Q: The target is a galectin from Xenopus tropicalis: MDMQPDVKISNLGLHKGHCVEVRGRITKNVNRFAVNLGRDAKNLIMHCNPRFDYSVDKDTIILNAKINDVWGTEQKEPAFPFKAGSETLLIFDFDDCITVHLPDGKEIKFACRFPIDVVNYLDLCGLELTSITVR

The starting design is a 63-residue minibinder: MKKYVKLKDFGVEIEIDSETDFILRVFRTKDGALTFVIPEEAEEPPEVDEDDEELYVLKVKRE

A model of the two together, with the target as the first chain:
């Protein structure tokens, strides 16, 4: 089930060798939130989906990609430095792969599953935007 | 419900679904980073680093 985004940005202009920093407040009583990056809503190079309690997942980060509106294979990560109702910070380095920098300083690597030179699409679901910085 | 903001000077489009008033600030840091900020409370003045270049301030009211 796709989440409805609270924030959408087009023409973001995130090029290889650069990063985007996403700071926001995790909505109270959410069971999951997401940051999506890609070409558009149907072509996501990164779906970063921390799940507090959703489906079979508890306190698990789910990473995936979407190609032509079709989800790929989930990558599950056990780190979970998130608390509902709290502010959080996620940093996405865009290079030959995507590196996710978690609030506790840990890093997750995620392979680019389709060719992309620039990330122009970003959306946020279940996360009240405080700031977005493209470096 | 959706509020649509298009920043002409940068070609960037941002769409925010908000039930409350908000302020969108856009500035470029001294090192070139492009930052979009929505203060938690719309009536508090946003803080700006002295070295940053404020590009845009938009106050969006719920009508």
């Amino acid at each position: 089930m796709d989440m409805q985004p609270d924030v959408k940005i087009s023409n973001l202009g995130l090029h290889k060798g650069h990063c985007v920093e996403v700071r926001g407040r995790i909505t109270k009583n959410v069971n999951r939130f997401a940051v999506n990056l890609g070409r558009d809503a149907k072509n996501l190079i990164m779906h970063c989906n921390p799940r507090f309690d959703y489906s079979v997942d508890k306190d698990t980060i789910i990473l995936n990609a979407k190609i032509n509106d079709v989800w790929g294979t989930e990558q599950k990560e056990p780190a979970f430095p998130f608390k509902a109702g709290s502010e959080t910070l996620l940093i996405f380095d865009f290079d030959d792969c995507i590196t996710v920098h978690l609030p506790d300083g840990k890093e997750i690597k995620f392979a680019c599953r389709f060719p992309i030179d620039v990330v122009n699409y970003l959306d946020l679901c279940g996360l009240e935007l405080t700031s977005i910085t493209v470096r | 419900m959706k509020k649509y903001v298009k920043l002409k000077d940068f070609g960037v489009e941002i769409e925010i679904d908000s039930e409350t008033d908000f302020i969108l600030r856009v500035f470029r840091t001294k090192d070139g980073a492009l930052t979009f900020v929505i203060p938690e409370e719309a009536e508090e003045p946003p803080e700006v680093d002295e070295d940053d270049e404020e590009l845009y301030v938009l106050k969006v009211k719920r009508e």

How does it sit on the target?

A: It has no reliably predicted position. All structures and effects here come from computation, not experiment. Each trial is compared with the best design so far, called the reference, and residues are the binder's unless assigned to the target.

Q: True or false: Ile38Leu + Glu40Pro + Arg62Leu strengthens predicted binding.

A: Ile38 is in strand 4 and the others are in loops, with no dependable contacts. False; predicted binding is essentially unchanged. The placement remains uncertain, and the starting design stays the reference.

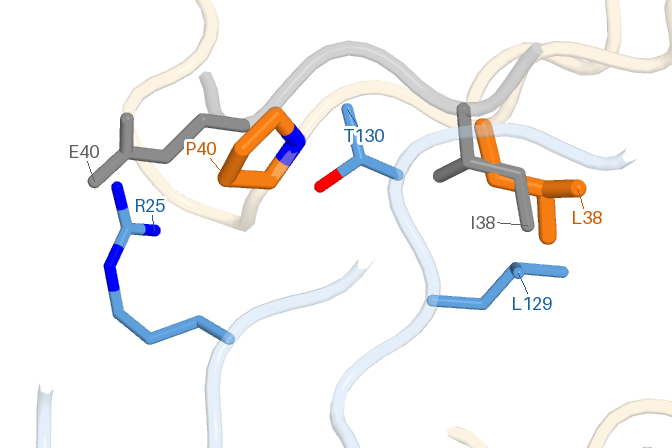
Ile38Leu and Glu40Pro near target Arg25, Leu129 and Thr130, with old side chains gray, new ones orange and target residues blue. Only one of the repeated predictions is pictured each time, with dashes for its possible hydrogen bonds; the text counts only contacts that most of the models share.

Q: How does Ile14His + Leu34Pro compare with the reference?

A: These sit in strands 2 and 4, without established partners. The variant probably underperforms, and still has no settled position. Proline lacks the backbone NH used in strand pairing, which may contribute.

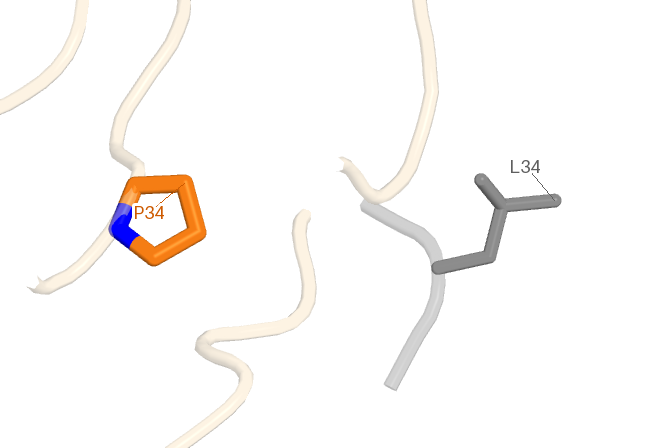
Leu34Pro, with the old binder laid onto the new pose and no target residue near enough to draw.

Q: Does Glu13Lys + Ile38Ser sacrifice binding strength?

A: These also lie in strands 2 and 4, with unknown contacts. Yes, predicted strength is sacrificed. One replacement reverses a charge and the other removes a hydrophobic side chain, but no trustworthy structure shows which matters.

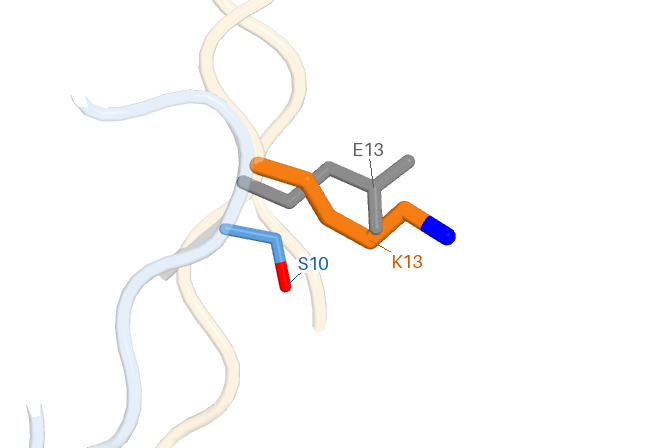
Glu13Lys beside target Ser10.

Q: Can I order Thr35Lys + Glu47Ala without worrying about losing binding?

A: Neither Thr35 in strand 4 nor Glu47 in a loop has a defined partner. Yes, binding is expected to improve, and this becomes the reference. The binder now has a credible position, with Lys35 against target Thr133 and Ala47 making no lasting contact. Lysine's long side chain may supply useful packing, though either replacement could be responsible.

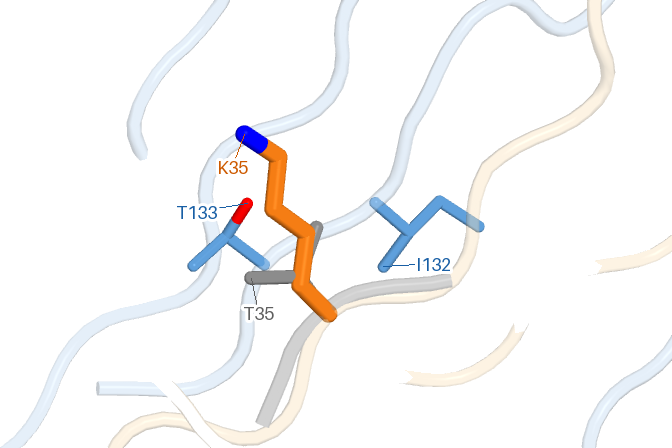
Thr35Lys with target Ile132 and Thr133.

Q: True or false: Ile23Val + Ala33Gly + Tyr56Asp strengthens predicted binding.

A: Ala33 in strand 4 rests against target Arg135, while the others, in strands 3 and 5, are off the interface. True, predicted binding improves, and all three carry forward. Gly33 only grazes target Val134 and Arg135, and Val23 and Asp56 stay uninvolved. Less bulk may let strand 4 settle better, but that replacement is not isolated.

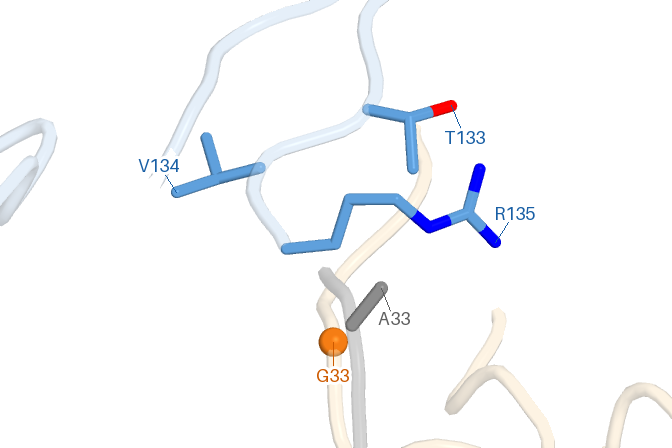
Ala33Gly with target Thr133, Val134 and Arg135.

Q: Evaluate Lys2Tyr + Gly11Ser + Glu15Gln against the reference.

A: In the loops, Lys2 has no stable partner and Gly11 hydrogen-bonds through its backbone to target Asn11. Glu15 in strand 2 meets target Lys8 through backbone pairing, packing and a salt bridge. The variant probably matches the reference and is not kept. Tyr2 bonds to the backbone of target Pro5 and lies against target Pro5 and Lys8. Ser11 keeps its bond, and Gln15, being neutral, loses only the salt bridge. Gains and losses may cancel.

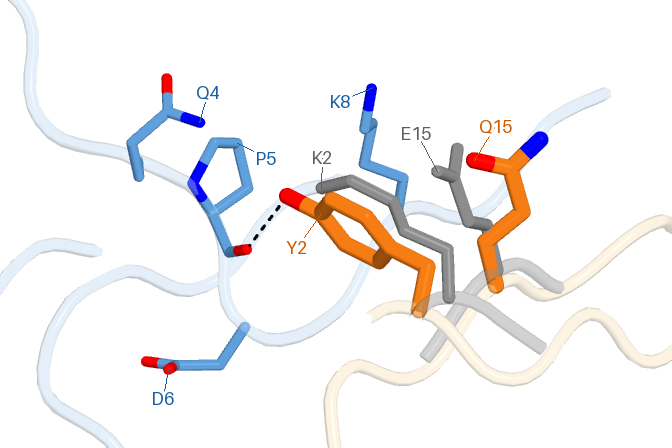
Glu15Gln and Lys2Tyr with target Gln4, Pro5, Asp6 and Lys8.

Q: Does Asp17Ala + Ile38Leu + Leu58Ile sacrifice binding strength?

A: Asp17 in strand 2 touches target Asp6 and pairs with its backbone, Ile38 pairs with target Thr130, and Leu58 in strand 5 is uninvolved. No, predicted strength improves, giving a new reference. Those contacts persist, Leu38 adds packing against target Leu129, and Ile58 stays clear. Lys2 gains a salt bridge to target Asp6, and Tyr4 a bond to the backbone of target Pro5. Removing a negative charge beside target Asp6 plausibly helps, as may the added hydrophobic contact.

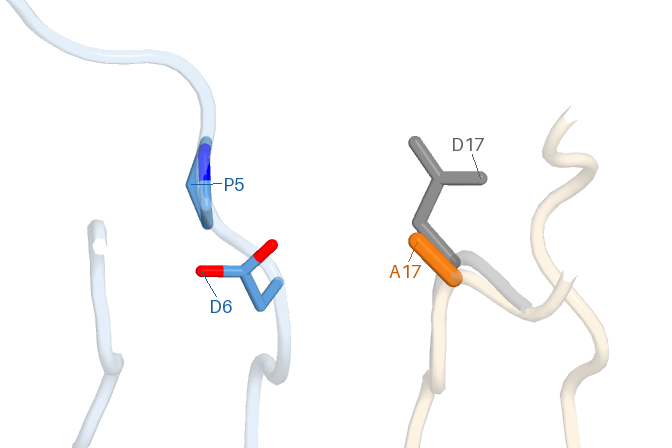
Asp17Ala with target Pro5 and Asp6.

Q: Can I order Thr29Leu + Phe36Tyr + Pro45Thr without losing binding?

A: Thr29 in strand 3 leans on target Arg135, Phe36 in strand 4 pairs with target Ile132, and loop residue Pro45 brushes target Glu87. No, predicted binding drops. Leu29 only skims target Thr133 and Arg135, Tyr36 keeps the backbone bond, and Thr45 loses contact. Looser packing or a poorly accommodated tyrosine hydroxyl could be the cause.

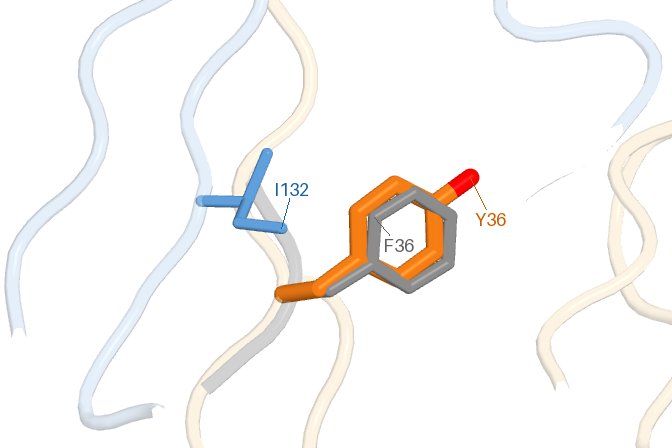
Phe36Tyr beside target Ile132.

Q: True or false: Tyr4Lys + Gly33Ala + Pro46Glu strengthens predicted binding.

A: Tyr4 in strand 1 bonds to target Pro5 and covers target Pro5 and Lys8. Gly33 grazes target Val134 and Arg135, and loop residue Pro46 has no partner. False; predicted binding gets weaker. Lys4 loses the tyrosine's contacts, Ala33 rests on target Arg135, and Glu46 stays unengaged. Glu15 also loses its salt bridge. The missing aromatic ring is a plausible cause, as is the restored bulk at position 33.

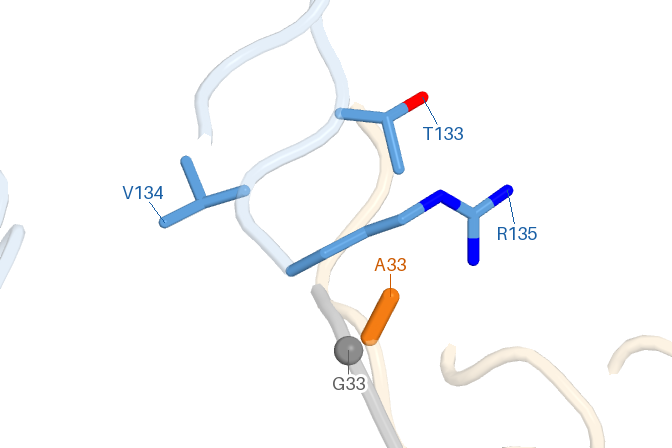
Gly33Ala with target Thr133, Val134 and Arg135.

Q: Evaluate how Leu34Gly + Glu44Gln affects this binder.

A: Leu34 pairs with the backbone of target Val134. Loop residue Glu44 forms a salt bridge with target Arg25, but also lies near the like-charged target Glu87. The variant is predicted to underperform the reference by a wide margin, and no longer has a reliable position. Flexible glycine may destabilize strand 4, and the lost charge may add to that.

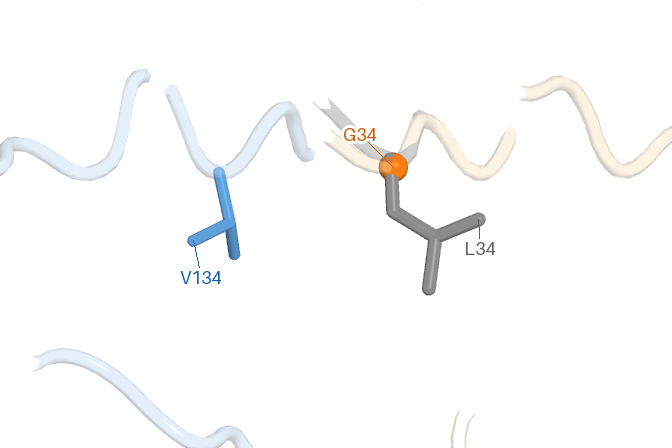
Leu34Gly beside target Val134.

Q: Does Ala17Phe + Val48Leu sacrifice binding strength?

A: Ala17 touches and pairs with target Asp6, while Val48 is in a loop off the interface. Yes, predicted strength is sacrificed. Phe17 keeps those contacts and Leu48 makes none. Ile14 reaches target Val7, but the Lys2 salt bridge, the Tyr4 hydrogen bond and Glu15's packing against target Lys8 disappear. The large ring may shift its neighbors.

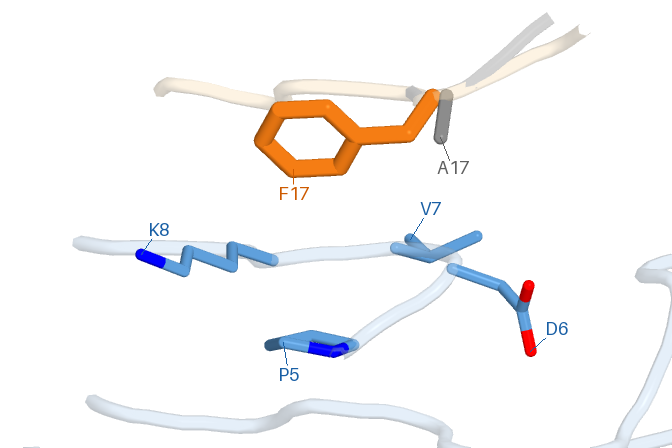
Ala17Phe with target Pro5, Asp6, Val7 and Lys8.

Q: Can I order Glu13Asn + Ile14Val without worrying?

A: In strand 2, Glu13 pairs with the backbone of target Ser10, and Ile14 sits against target Ile9. No, binding is expected to drop. Both contacts survive, and Asn13 even adds a hydrogen bond to target Ser10, so the contacts do not explain the loss.

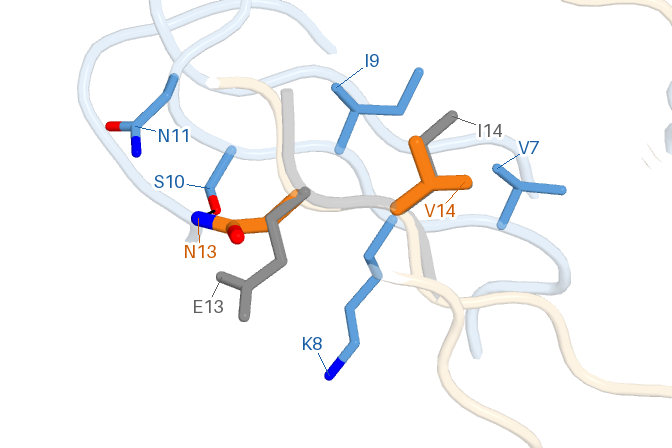
Glu13Asn and Ile14Val along target Val7 to Asn11.

Q: True or false: Gly11Ser + Gly33Tyr strengthens predicted binding.

A: Gly11 lightly touches target Asn11, as Gly33 does target Val134 and Arg135. False; predicted binding gets much weaker. Ser11 makes a backbone bond to target Asn11, Tyr33 presses on target Val134 and Arg135, and Ile14 reaches target Val7. However, Asp31 loses its salt bridge to target Arg135, and the Lys2 bridge and Tyr4 bond also go. Since Gly11Ser appears in an earlier neutral trial, crowding by tyrosine is the likelier cause.

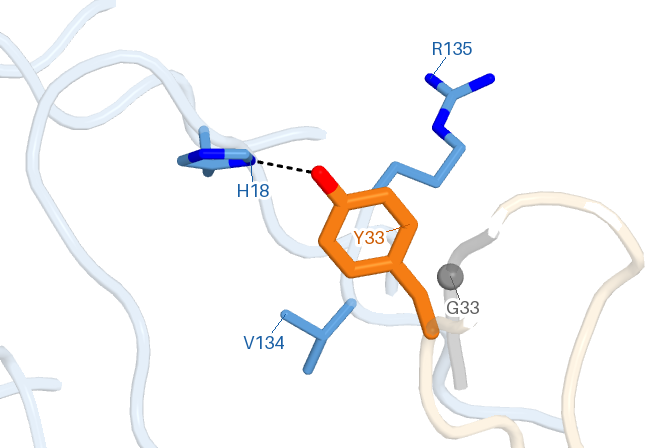
Gly33Tyr with target His18, Val134 and Arg135.

Q: How does Glu19Asp + Glu54Leu compare with the reference?

A: Glu19 in a loop and Glu54 in strand 5 have no persistent target contact. The variant probably outperforms the reference and replaces it. Neither new residue engages the target, and the Lys2 salt bridge is lost, so the contacts leave this gain unexplained.

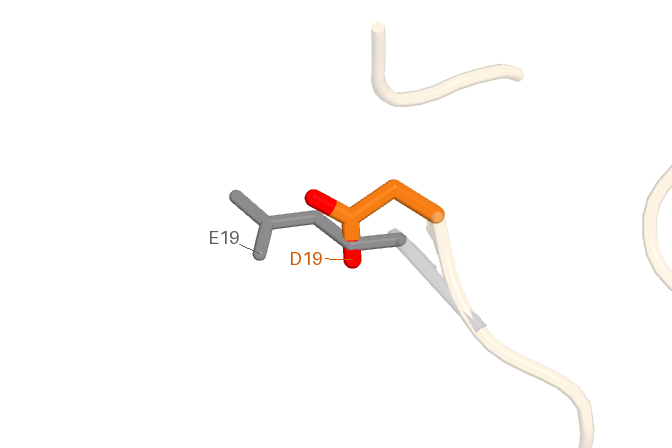
Glu19Asp, with no target residue near enough to draw.

Q: Does Pro46Lys + Asp49Glu sacrifice binding strength?

A: Both are loop residues without target partners. No, predicted strength improves, and both carry forward. They remain unengaged, but Glu40 now lies against target Thr130, perhaps through an indirect adjustment of the loop.

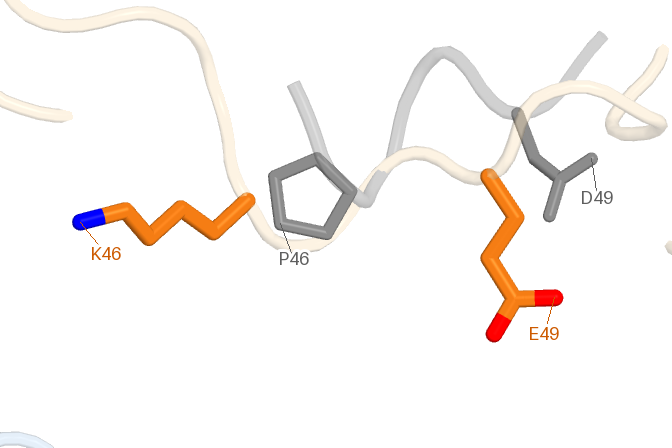
Pro46Lys and Asp49Glu, with no target residue within drawing range.

Q: Can I order Leu7Val + Lys8Val + Glu53Val without losing binding?

A: The binder's Leu7 and Lys8 in strand 1 and Glu53 in strand 5 are off the interface. Yes, predicted binding holds steady, though the reference stays. The valines add no contacts, and Glu15 loses its salt bridge at no evident cost.

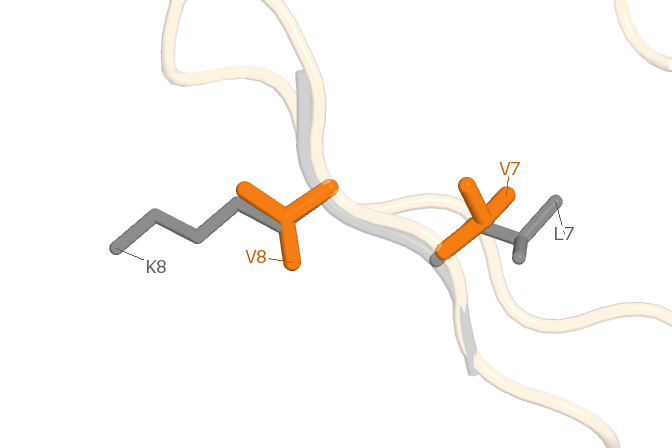
Leu7Val and Lys8Val, with no target residue close enough to show.

Q: True or false: Phe10Gln + Ile16Val strengthens predicted binding.

A: Loop residue Phe10 has no target partner, and Ile16 in strand 2 rests on target Val7. False; predicted binding is essentially unchanged, and neither is kept. Gln10 stays unengaged, and the shorter Val16 only brushes target Asp6. The Glu15 salt bridge and Glu40 packing are lost, possibly offset by Lys46 meeting target Arg23.

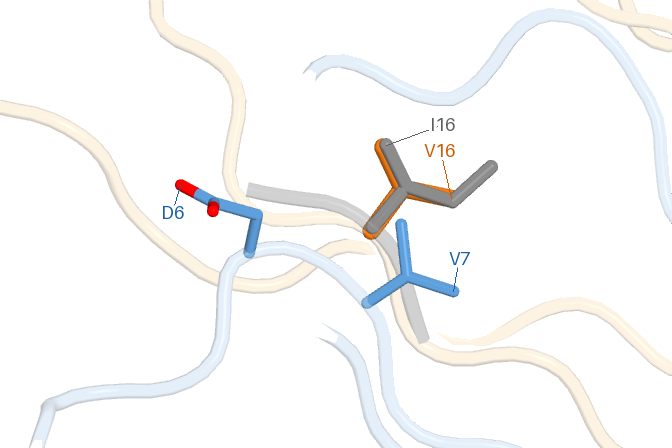
Ile16Val with target Asp6 and Val7.

Q: Which design is best overall?

A: The predictions favor this sequence: MKKYVKLKDFGVEIEIASDTDFVLRVFRTKDGGLKFVLPEEAEEPKAVEEDDELLDVIKVKRE

It carries Asp17Ala + Glu19Asp + Ile23Val + Ala33Gly + Thr35Lys + Ile38Leu + Pro46Lys + Glu47Ala + Asp49Glu + Glu54Leu + Tyr56Asp + Leu58Ile. Its predicted binding is far better than the starting design's, and its interface is confidently modelled.

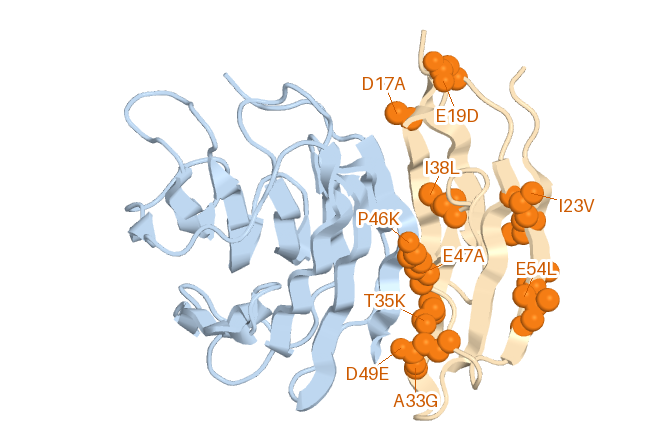
The whole final complex, with the target pale blue, the binder pale orange and side chains that differ from the start as orange spheres.

Q: What does this target want from a binder?

A: The predictions favor backbone pairing along two target strands. Binder residues 13, 15 and 17 pair with target Ser10, Lys8 and Asp6, while 34, 36 and 38 pair with target Val134, Ile132 and Thr130.

Hydrophobic side chains accompany that pairing: Ile14, Ile16, Val37 and Leu38 meet target Ile9, Val7, Ser131 and Leu129, respectively. The favored design also has aromatic Tyr4 by target Pro5 and Lys8, long Lys35 on target Thr133, and Thr29 and acidic Asp31 at target Arg135. Small residues appear to suit the strand ends, with alanine at 17 and glycine at 33, whereas the salt bridges from Lys2 and Glu15 look dispensable.

Because the replacements come in groups, these preferences are inferences. The predictions argue against bulky rings at 17 or 33, a negative charge at 17, and glycine or proline at 34.